Designing a minibinder against an HxlR-type helix-turn-helix protein

A tryptophan near the start of a helix, just after a glycine and a proline, was the landmark of this site. The target was an HTH hxlR-type domain-containing protein from Pseudomonadota, and the binder was a 76-residue miniprotein with three helices.

Target sequence: MDGLLRLISGPWTTFILWQMSQVEKIRFGELKRAVPGISSRVLTERLRKLEGAGLVHREYVPTVPPQVSYSLTKEGWMLRGVLEQMNDVAHKLGLNVPCHMSNSKDAA

Starting binder: NPLSKKEKKEISKEQREELEGLKKNIKKFSIQWLLLGYGSLYIIKNGMKKNGFSEKLLKEIEEVMEMLKKRIKEVQ

Predicted complex (target, then binder):
């Protein structure tokens, strides 16, 4: 868990990785538009951190103008399980449905 | 514990910035983003507690989690 905190220190990283898991590759502007409220500074910092950790691959295509896109590496795809667990927490706590935990004791 | 004091300080600063961003945008989030944000903070908070992050930060996270939970109930 402590190593995970270096990589996923907050929900912005979770949101970025979640969005990237929905597509094969995505450009910076597309990702920024897909993650509500994220600033360019935060997105840049998080992508550099994820690239440096080997979880994100940055592809440079030397066209005019140059095209830059981002994708999950094999190691990045291995985090899909953690992302699914994060997504499942709210359901298991009964915040949306079904009420496995919360509705049988639906006091929350 | 492999997290250094400097690393914890930097992670705490980043987390507070993320909490501010979430609060400012909470009304714009779809139900999917609300649920994912809550689950992310739940797991992150538990990890931070086990790694000895400050109780003040943990309380700040809990406050935002309660805001997300309330918002989830509002949008069903």
């Amino acid at each position: 868990m402590d190593g995970l905190l270096r990589l996923i220190s907050g929900p912005w990283t979770t949101f970025i990785l979640w969005q990237m898991s929905q597509v094969e590759k995505i450009r910076f502007g597309e990702l920024k538009r897909a993650v509500p409220g994220i600033s360019s500074r935060v997105l840049t910092e998080r992508l550099r951190k994820l690239e440096g950790a080997g979880l994100v691959h940055r592809e440079y295509v030397p066209t005019v103008p140059p095209q830059v896109s981002y994708s999950l590496t094999k190691e990045g795809w291995m985090l899909r399980g953690v992302l699914e667990q994060m997504n499942d927490v709210a359901h298991k706590l009964g915040l949306n449905v079904p009420c496995h935990m919360s509705n049988s004791k639906d006091a929350a | 514990n492999p997290l250094s004091k400097k690393e914890k300080k930097e992670i705490s600063k980043e987390q507070r910035e993320e909490l501010e961003g979430l609060k400012k945008n909470i009304k714009k989030f779809s139900i999917q983003w609300l649920l994912l944000g809550y689950g992310s903070l739940y797991i992150i908070k538990n990890g931070m507690k086990k790694n000895g992050f400050s109780e003040k930060l943990l309380k700040e996270i809990e406050e935002v989690m309660e805001m997300l939970k309330k918002r989830i109930k509002e949008v069903q």

Nothing was tested at the bench: all structures and effects on binding were computed. Each design was made from, and compared with, the best one so far, called the parent. Replacements always refer to the binder.

1. With E18K/G39L/G47M, predicted affinity fell sharply, and the complex could not be modelled reliably. The binder's E18, in helix 1, had formed a salt bridge with target R46 and a hydrogen bond to the backbone of target W12. Lysine probably brought repulsion there, while the enlarged residues in helix 2 may have crowded the interface. These effects could not be separated.

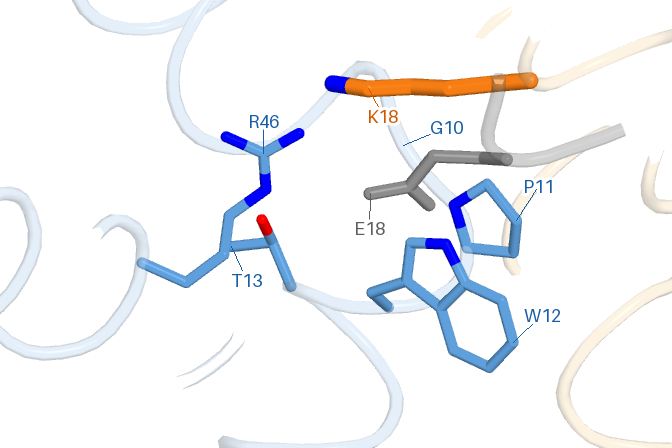
E18K near target G10, P11, W12, T13 and R46, with the old side chain gray, the new one orange and the target's residues blue. The close-ups each come from a single predicted structure, whose polar contacts are dashed; only those that persist from model to model count as bonds in the text.

2. N51I was predicted to stabilize the complex. In helix 2, asparagine had rested against the target's D2 and L5, whereas isoleucine lay against its M1 and D2. The binder's L3 also gained a backbone hydrogen bond to target D2. A nonpolar side chain plausibly made a better neighbour for methionine. This design became the parent.

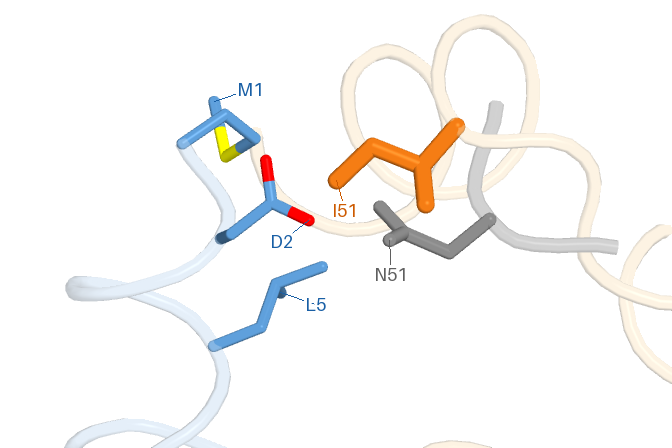
N51I beside target M1, D2 and L5.

3. G39D alone had a strongly negative predicted effect, leaving no trustworthy binding arrangement. The glycine had only grazed the target's M86 and V89. It probably let helix 2 approach this nonpolar surface closely, in which case aspartate added both unwanted bulk and a charge that was costly to bury.

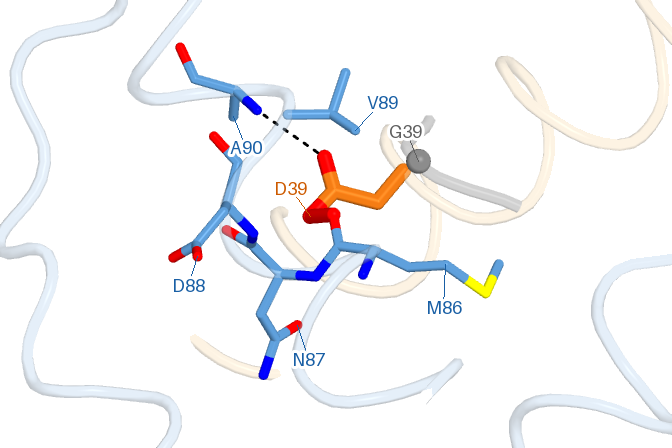
G39D and the target stretch from M86 to A90.

4. E7F/E14D/Q15E scored far below the parent, and its placement on the target was uncertain. All three positions lay in helix 1. The binder's E7 had paired with target R6, and its E14 with target K49 while hydrogen bonding to target S9. Phenylalanine could not form a salt bridge, and aspartate may have fallen short. The extra acid at position 15, which had hardly met the target, was another possible cause.

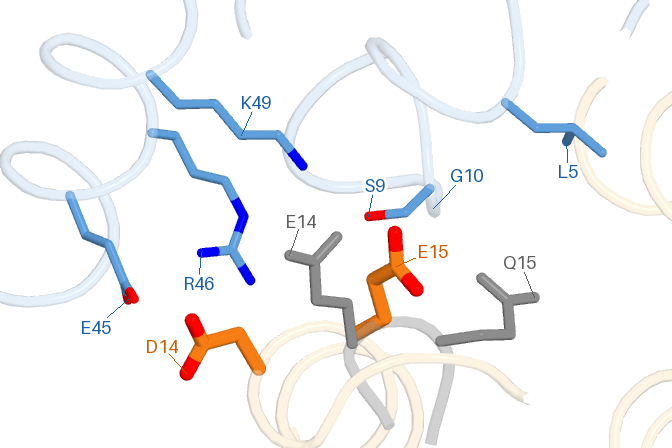
E14D/Q15E overlaid on the parent's pose, near target L5, S9, G10, E45, R46 and K49.

5. Predicted affinity rose with S40H. Serine, in helix 2, had touched the target's P11 and T14 and hydrogen bonded to the latter. Histidine preserved these interactions and also reached target G10 and M86, suggesting that its ring filled spare room while remaining polar enough for the threonine. Nearby, the binder's I44 traded target G10 for M86, and its L41 left target P11. The replacement was carried forward.

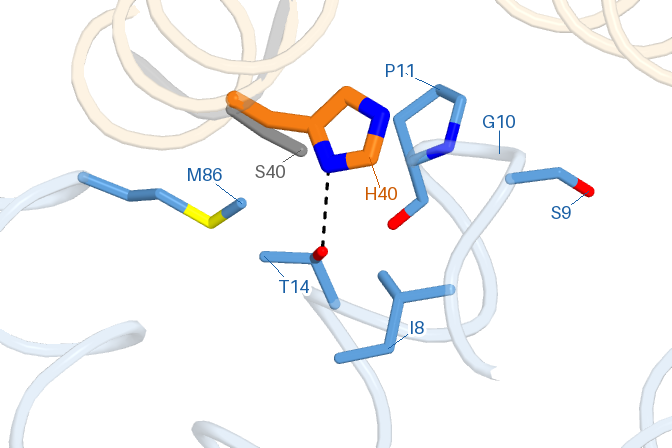
S40H among target I8, S9, G10, P11, T14 and M86.

6. L3I/E14M/E18D scored above the parent. In the binder's opening loop, I3 still met target D2 and L5, though not R6. Methionine at position 14 gave up the bonds to target S9 and K49 and leaned on target R46. The binder's D18 kept the salt bridge to that arginine but lost the hydrogen bond to target W12. Elsewhere, binder L22, Q32 and W33 gained contact with target W12, W18 and V35, respectively. Better packing may have outweighed the lost polar bonds, though the gain could not be assigned to one replacement. All three entered the new parent.

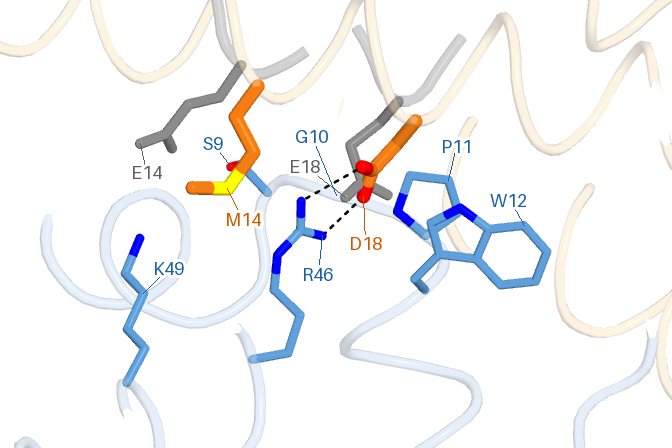
E14M/E18D near target S9, G10, P11, W12, R46 and K49.

7. W33Q left predicted affinity essentially unchanged, so the parent stayed. The tryptophan, in helix 2, had covered the target's F15, W18, V35 and P36. Glutamine still reached F15 and P36 and kept the hydrogen bond to the backbone of target A34. The full aromatic ring was apparently dispensable.

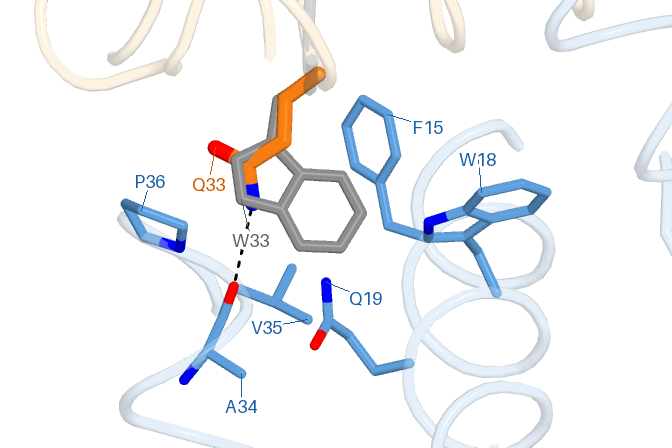
W33Q facing target F15, W18, Q19, A34, V35 and P36.

8. D18T/L22K/Y42F was predicted to destabilize the complex severely, with no dependable structure emerging. Threonine removed the charge that had paired with target R46, and lysine put a charge where leucine had packed against target P11 and W12. Either seemed a likelier cause than removing the hydroxyl from binder Y42, beside target V89 and L93, but none was tested alone.

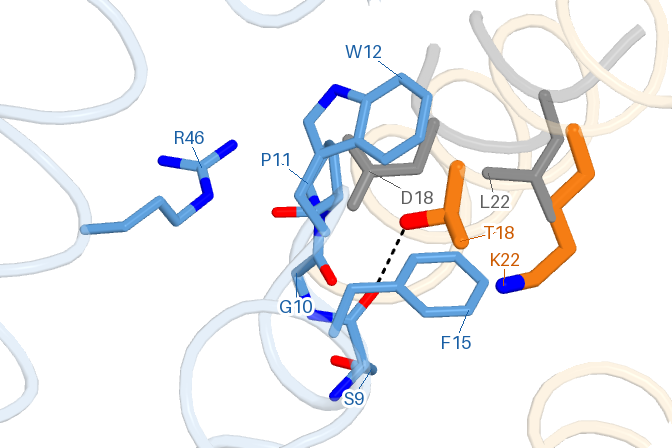
D18T/L22K near target S9, G10, P11, W12, F15 and R46.

9. For Q15G/F29V/L36F, predicted affinity dropped steeply. The binder's F29, in the loop before helix 2, had rested on target W12, F15 and P36; valine only skimmed W12 and P36. Phenylalanine at position 36 retained leucine's partners and added target L83, but the binder's Q32 lost its hydrogen bond to target N87. Lost aromatic packing, crowding at position 36 and a more flexible helix 1 from the glycine could each have contributed.

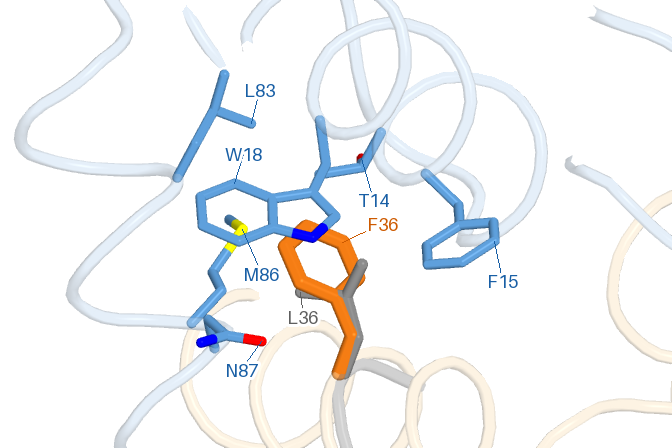
L36F among target T14, F15, W18, L83, M86 and N87.

10. The predicted effect of D18I/G37M/G39I was strongly negative, and no convincing complex was found. Isoleucine at position 18 could not pair with target R46. The other replacements enlarged helix 2 glycines that had lightly touched target F15 (position 37) and target M86 and V89 (position 39). Crowding was plausible, though confounded with the missing acid.

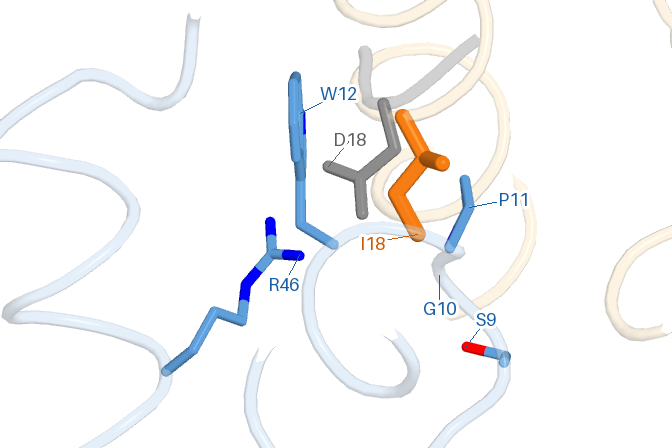
D18I overlaid on the parent's pose, near target S9, G10, P11, W12 and R46.

11. G21V scored well below the parent, by a wide margin. Valine in helix 1 packed against target W12, which glycine had only brushed. However, the binder's L22, Q32 and W33 lost the contacts they had gained in design 6. The added bulk seemed to push the partners out of their earlier fit, so a new contact was no guarantee of improvement.

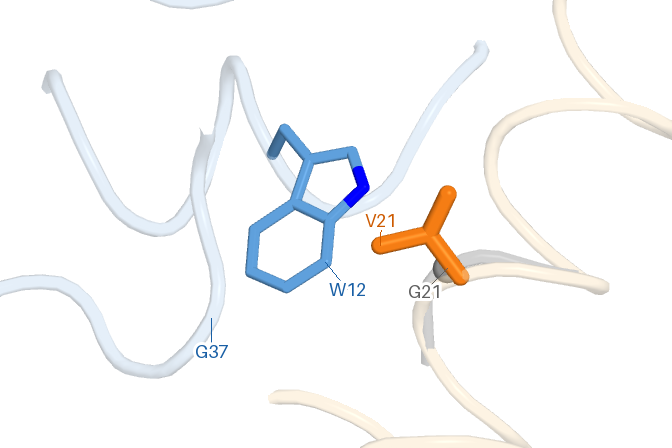
G21V with target W12 and G37.

12. Q15S/L35Y/I43F lowered predicted affinity. In helix 2, tyrosine kept leucine's contacts with target A90 and N96 and added H91. Phenylalanine reached target M1, L4 and V82 and kept M86, but left Q85 and V89. The binder's H40 and I44 both lost target M86, hinting that the larger rings disturbed the seating of the helix. Serine changed only marginal contacts, although its share of the loss was unknown.

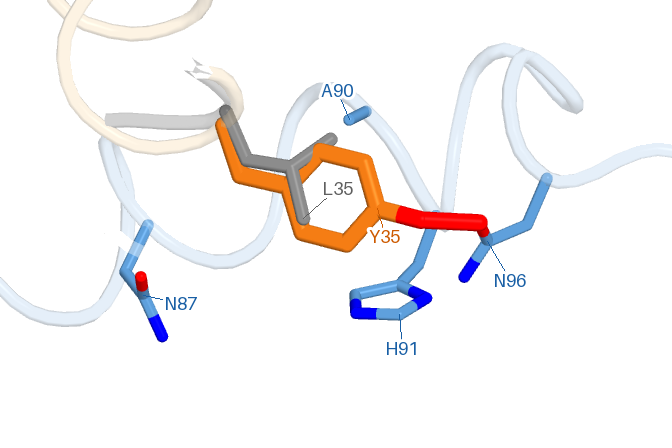
L35Y near target N87, A90, H91 and N96.

13. D18E was predicted to destabilize the complex greatly. Glutamate regained the hydrogen bond to the backbone of target W12 but lost the salt bridge to target R46, and the binder's M14 also left that arginine. Glutamate had made this salt bridge in earlier parents, so the preference for the shorter acid probably depended on its new neighbours, perhaps the methionine.

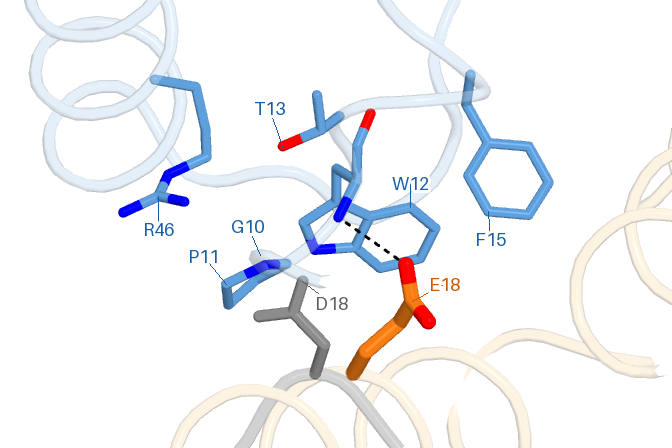
D18E near target G10, P11, W12, T13, F15 and R46.

14. P2R scored level with the parent and was not kept. This position in the opening loop hydrogen bonded to target R6 through its backbone both before and after. Since the bond needed no particular side chain, tolerance of such a different residue was understandable.

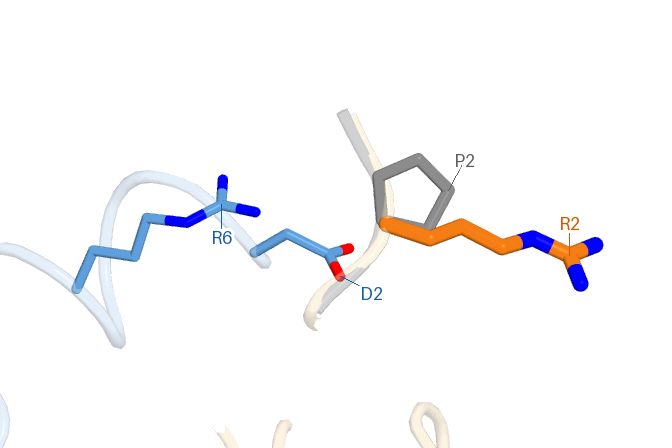
P2R beside target D2 and R6.

15. With W33D, predicted affinity fell a long way. Aspartate scarcely reached the target's F15 and P36 and lost the hydrogen bond to target A34, while the binder's L22 came away from target P11 and W12. Given that glutamine had been tolerated, aspartate was probably too short, or its charge too unfavorable beside this nonpolar patch.

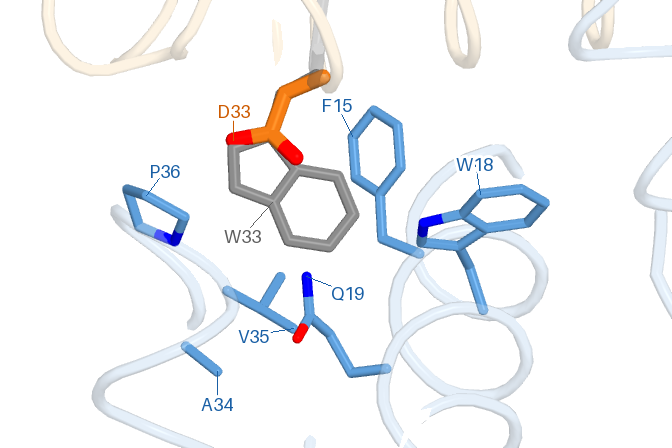
W33D facing target F15, W18, Q19, A34, V35 and P36.

16. G37P had a large negative predicted effect. Proline pressed on target F15 more than glycine had, but the binder's L22 and F29 lost target W12, and its E17 came near the like-charged target E45. Proline lacks a backbone amide hydrogen and may have distorted helix 2, besides taking up room.

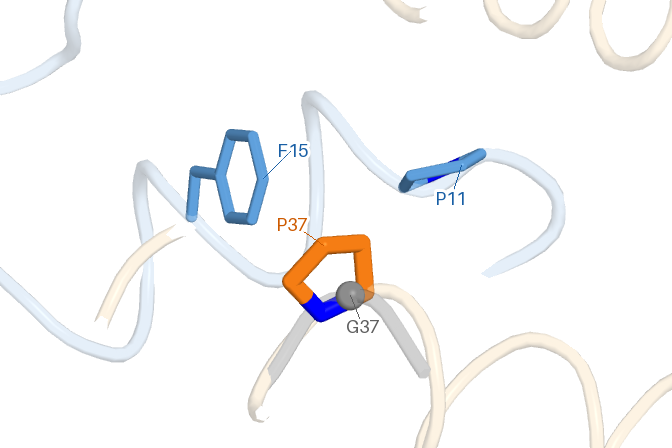
G37P next to target P11 and F15.

17. G21I/Y42F/I51T scored below the parent. As with valine at position 21, isoleucine met target W12 while the binder's L22 lost it. Phenylalanine kept tyrosine's contacts with target V89 and L93. Threonine left target M1, hydrogen bonded to target D2 and touched target L5. Bulk at position 21 was again a suspect, but the contacts did not explain why the loss was milder than with G21V alone.

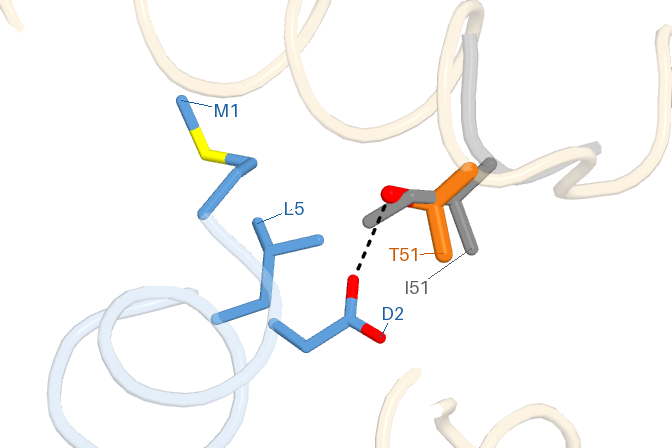
I51T beside target M1, D2 and L5.

18. The predicted effect of L36I was neutral, and the parent was retained. Isoleucine in helix 2 kept the contacts with target T14, F15, W18 and N87, losing that with M86. This largely hydrophobic pocket appeared to accept either branching pattern in a side chain of the same size.

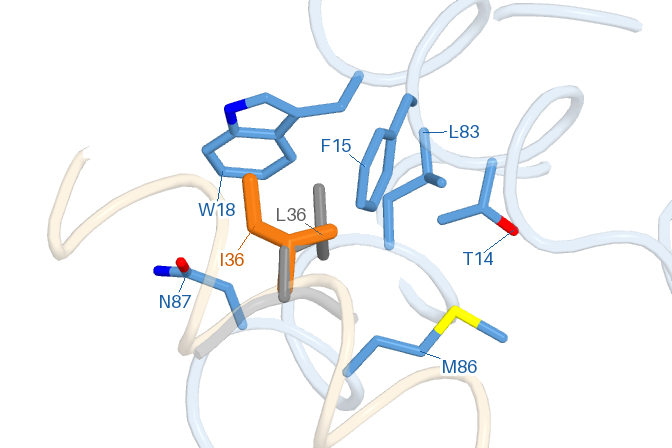
L36I among target T14, F15, W18, L83, M86 and N87.

19. I11M made no appreciable difference to predicted affinity and was not adopted. Both side chains packed against target L5 from helix 1. Small shifts elsewhere, including the binder's I44 gaining target I8 and its F53 leaving target L5, apparently balanced out or mattered little.

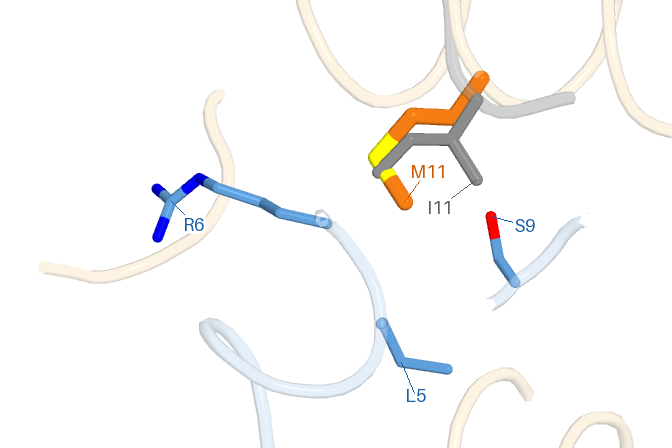
I11M near target L5, R6 and S9.

The best binder overall was design 6, carrying L3I/E14M/E18D/S40H/N51I. It scored far above the starting binder, and its interface was modelled with confidence.

Final binder: NPISKKEKKEISKMQREDLEGLKKNIKKFSIQWLLLGYGHLYIIKNGMKKIGFSEKLLKEIEEVMEMLKKRIKEVQ

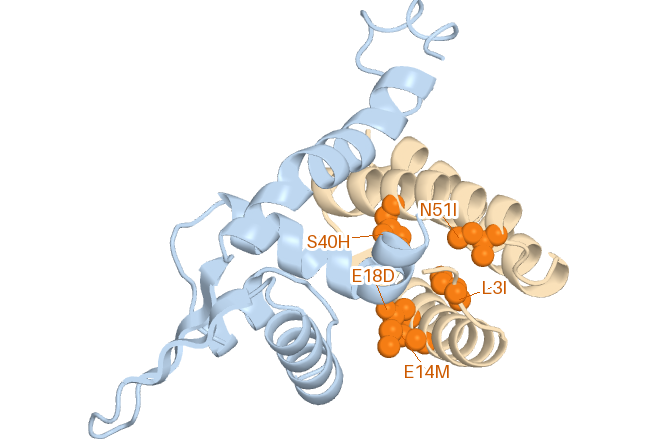
The final complex, with the target pale blue, the binder pale orange and the side chains that differ from the start as orange spheres.

The predictions favored a closely seated helix 2. Histidine at binder position 40 combined packing with a hydrogen bond to target T14, and leucine or isoleucine at 36 fitted against target F15 and W18. Position 33 accepted tryptophan or glutamine, both able to reach target F15, P36 and the A34 backbone, but not aspartate. Isoleucine was preferred to asparagine at 51, beside target M1. The binder's L35, Y42 and I43 covered the target helix running from Q85 to L93, although their individual needs were not isolated.

Around target W12, the models favored an acid at binder position 18 paired with target R46, specifically aspartate in the final setting with methionine at 14. Binder L22 and F29 supplied nonpolar packing there and were replaced only in combinations, which scored poorly. Positions 2 and 11 tolerated the alternatives tried. The predictions argued against removing the acid at 18, putting charge against nonpolar patches, or filling the binder's glycines at 21, 37 and 39, where having no side chain seemed to permit the close fit.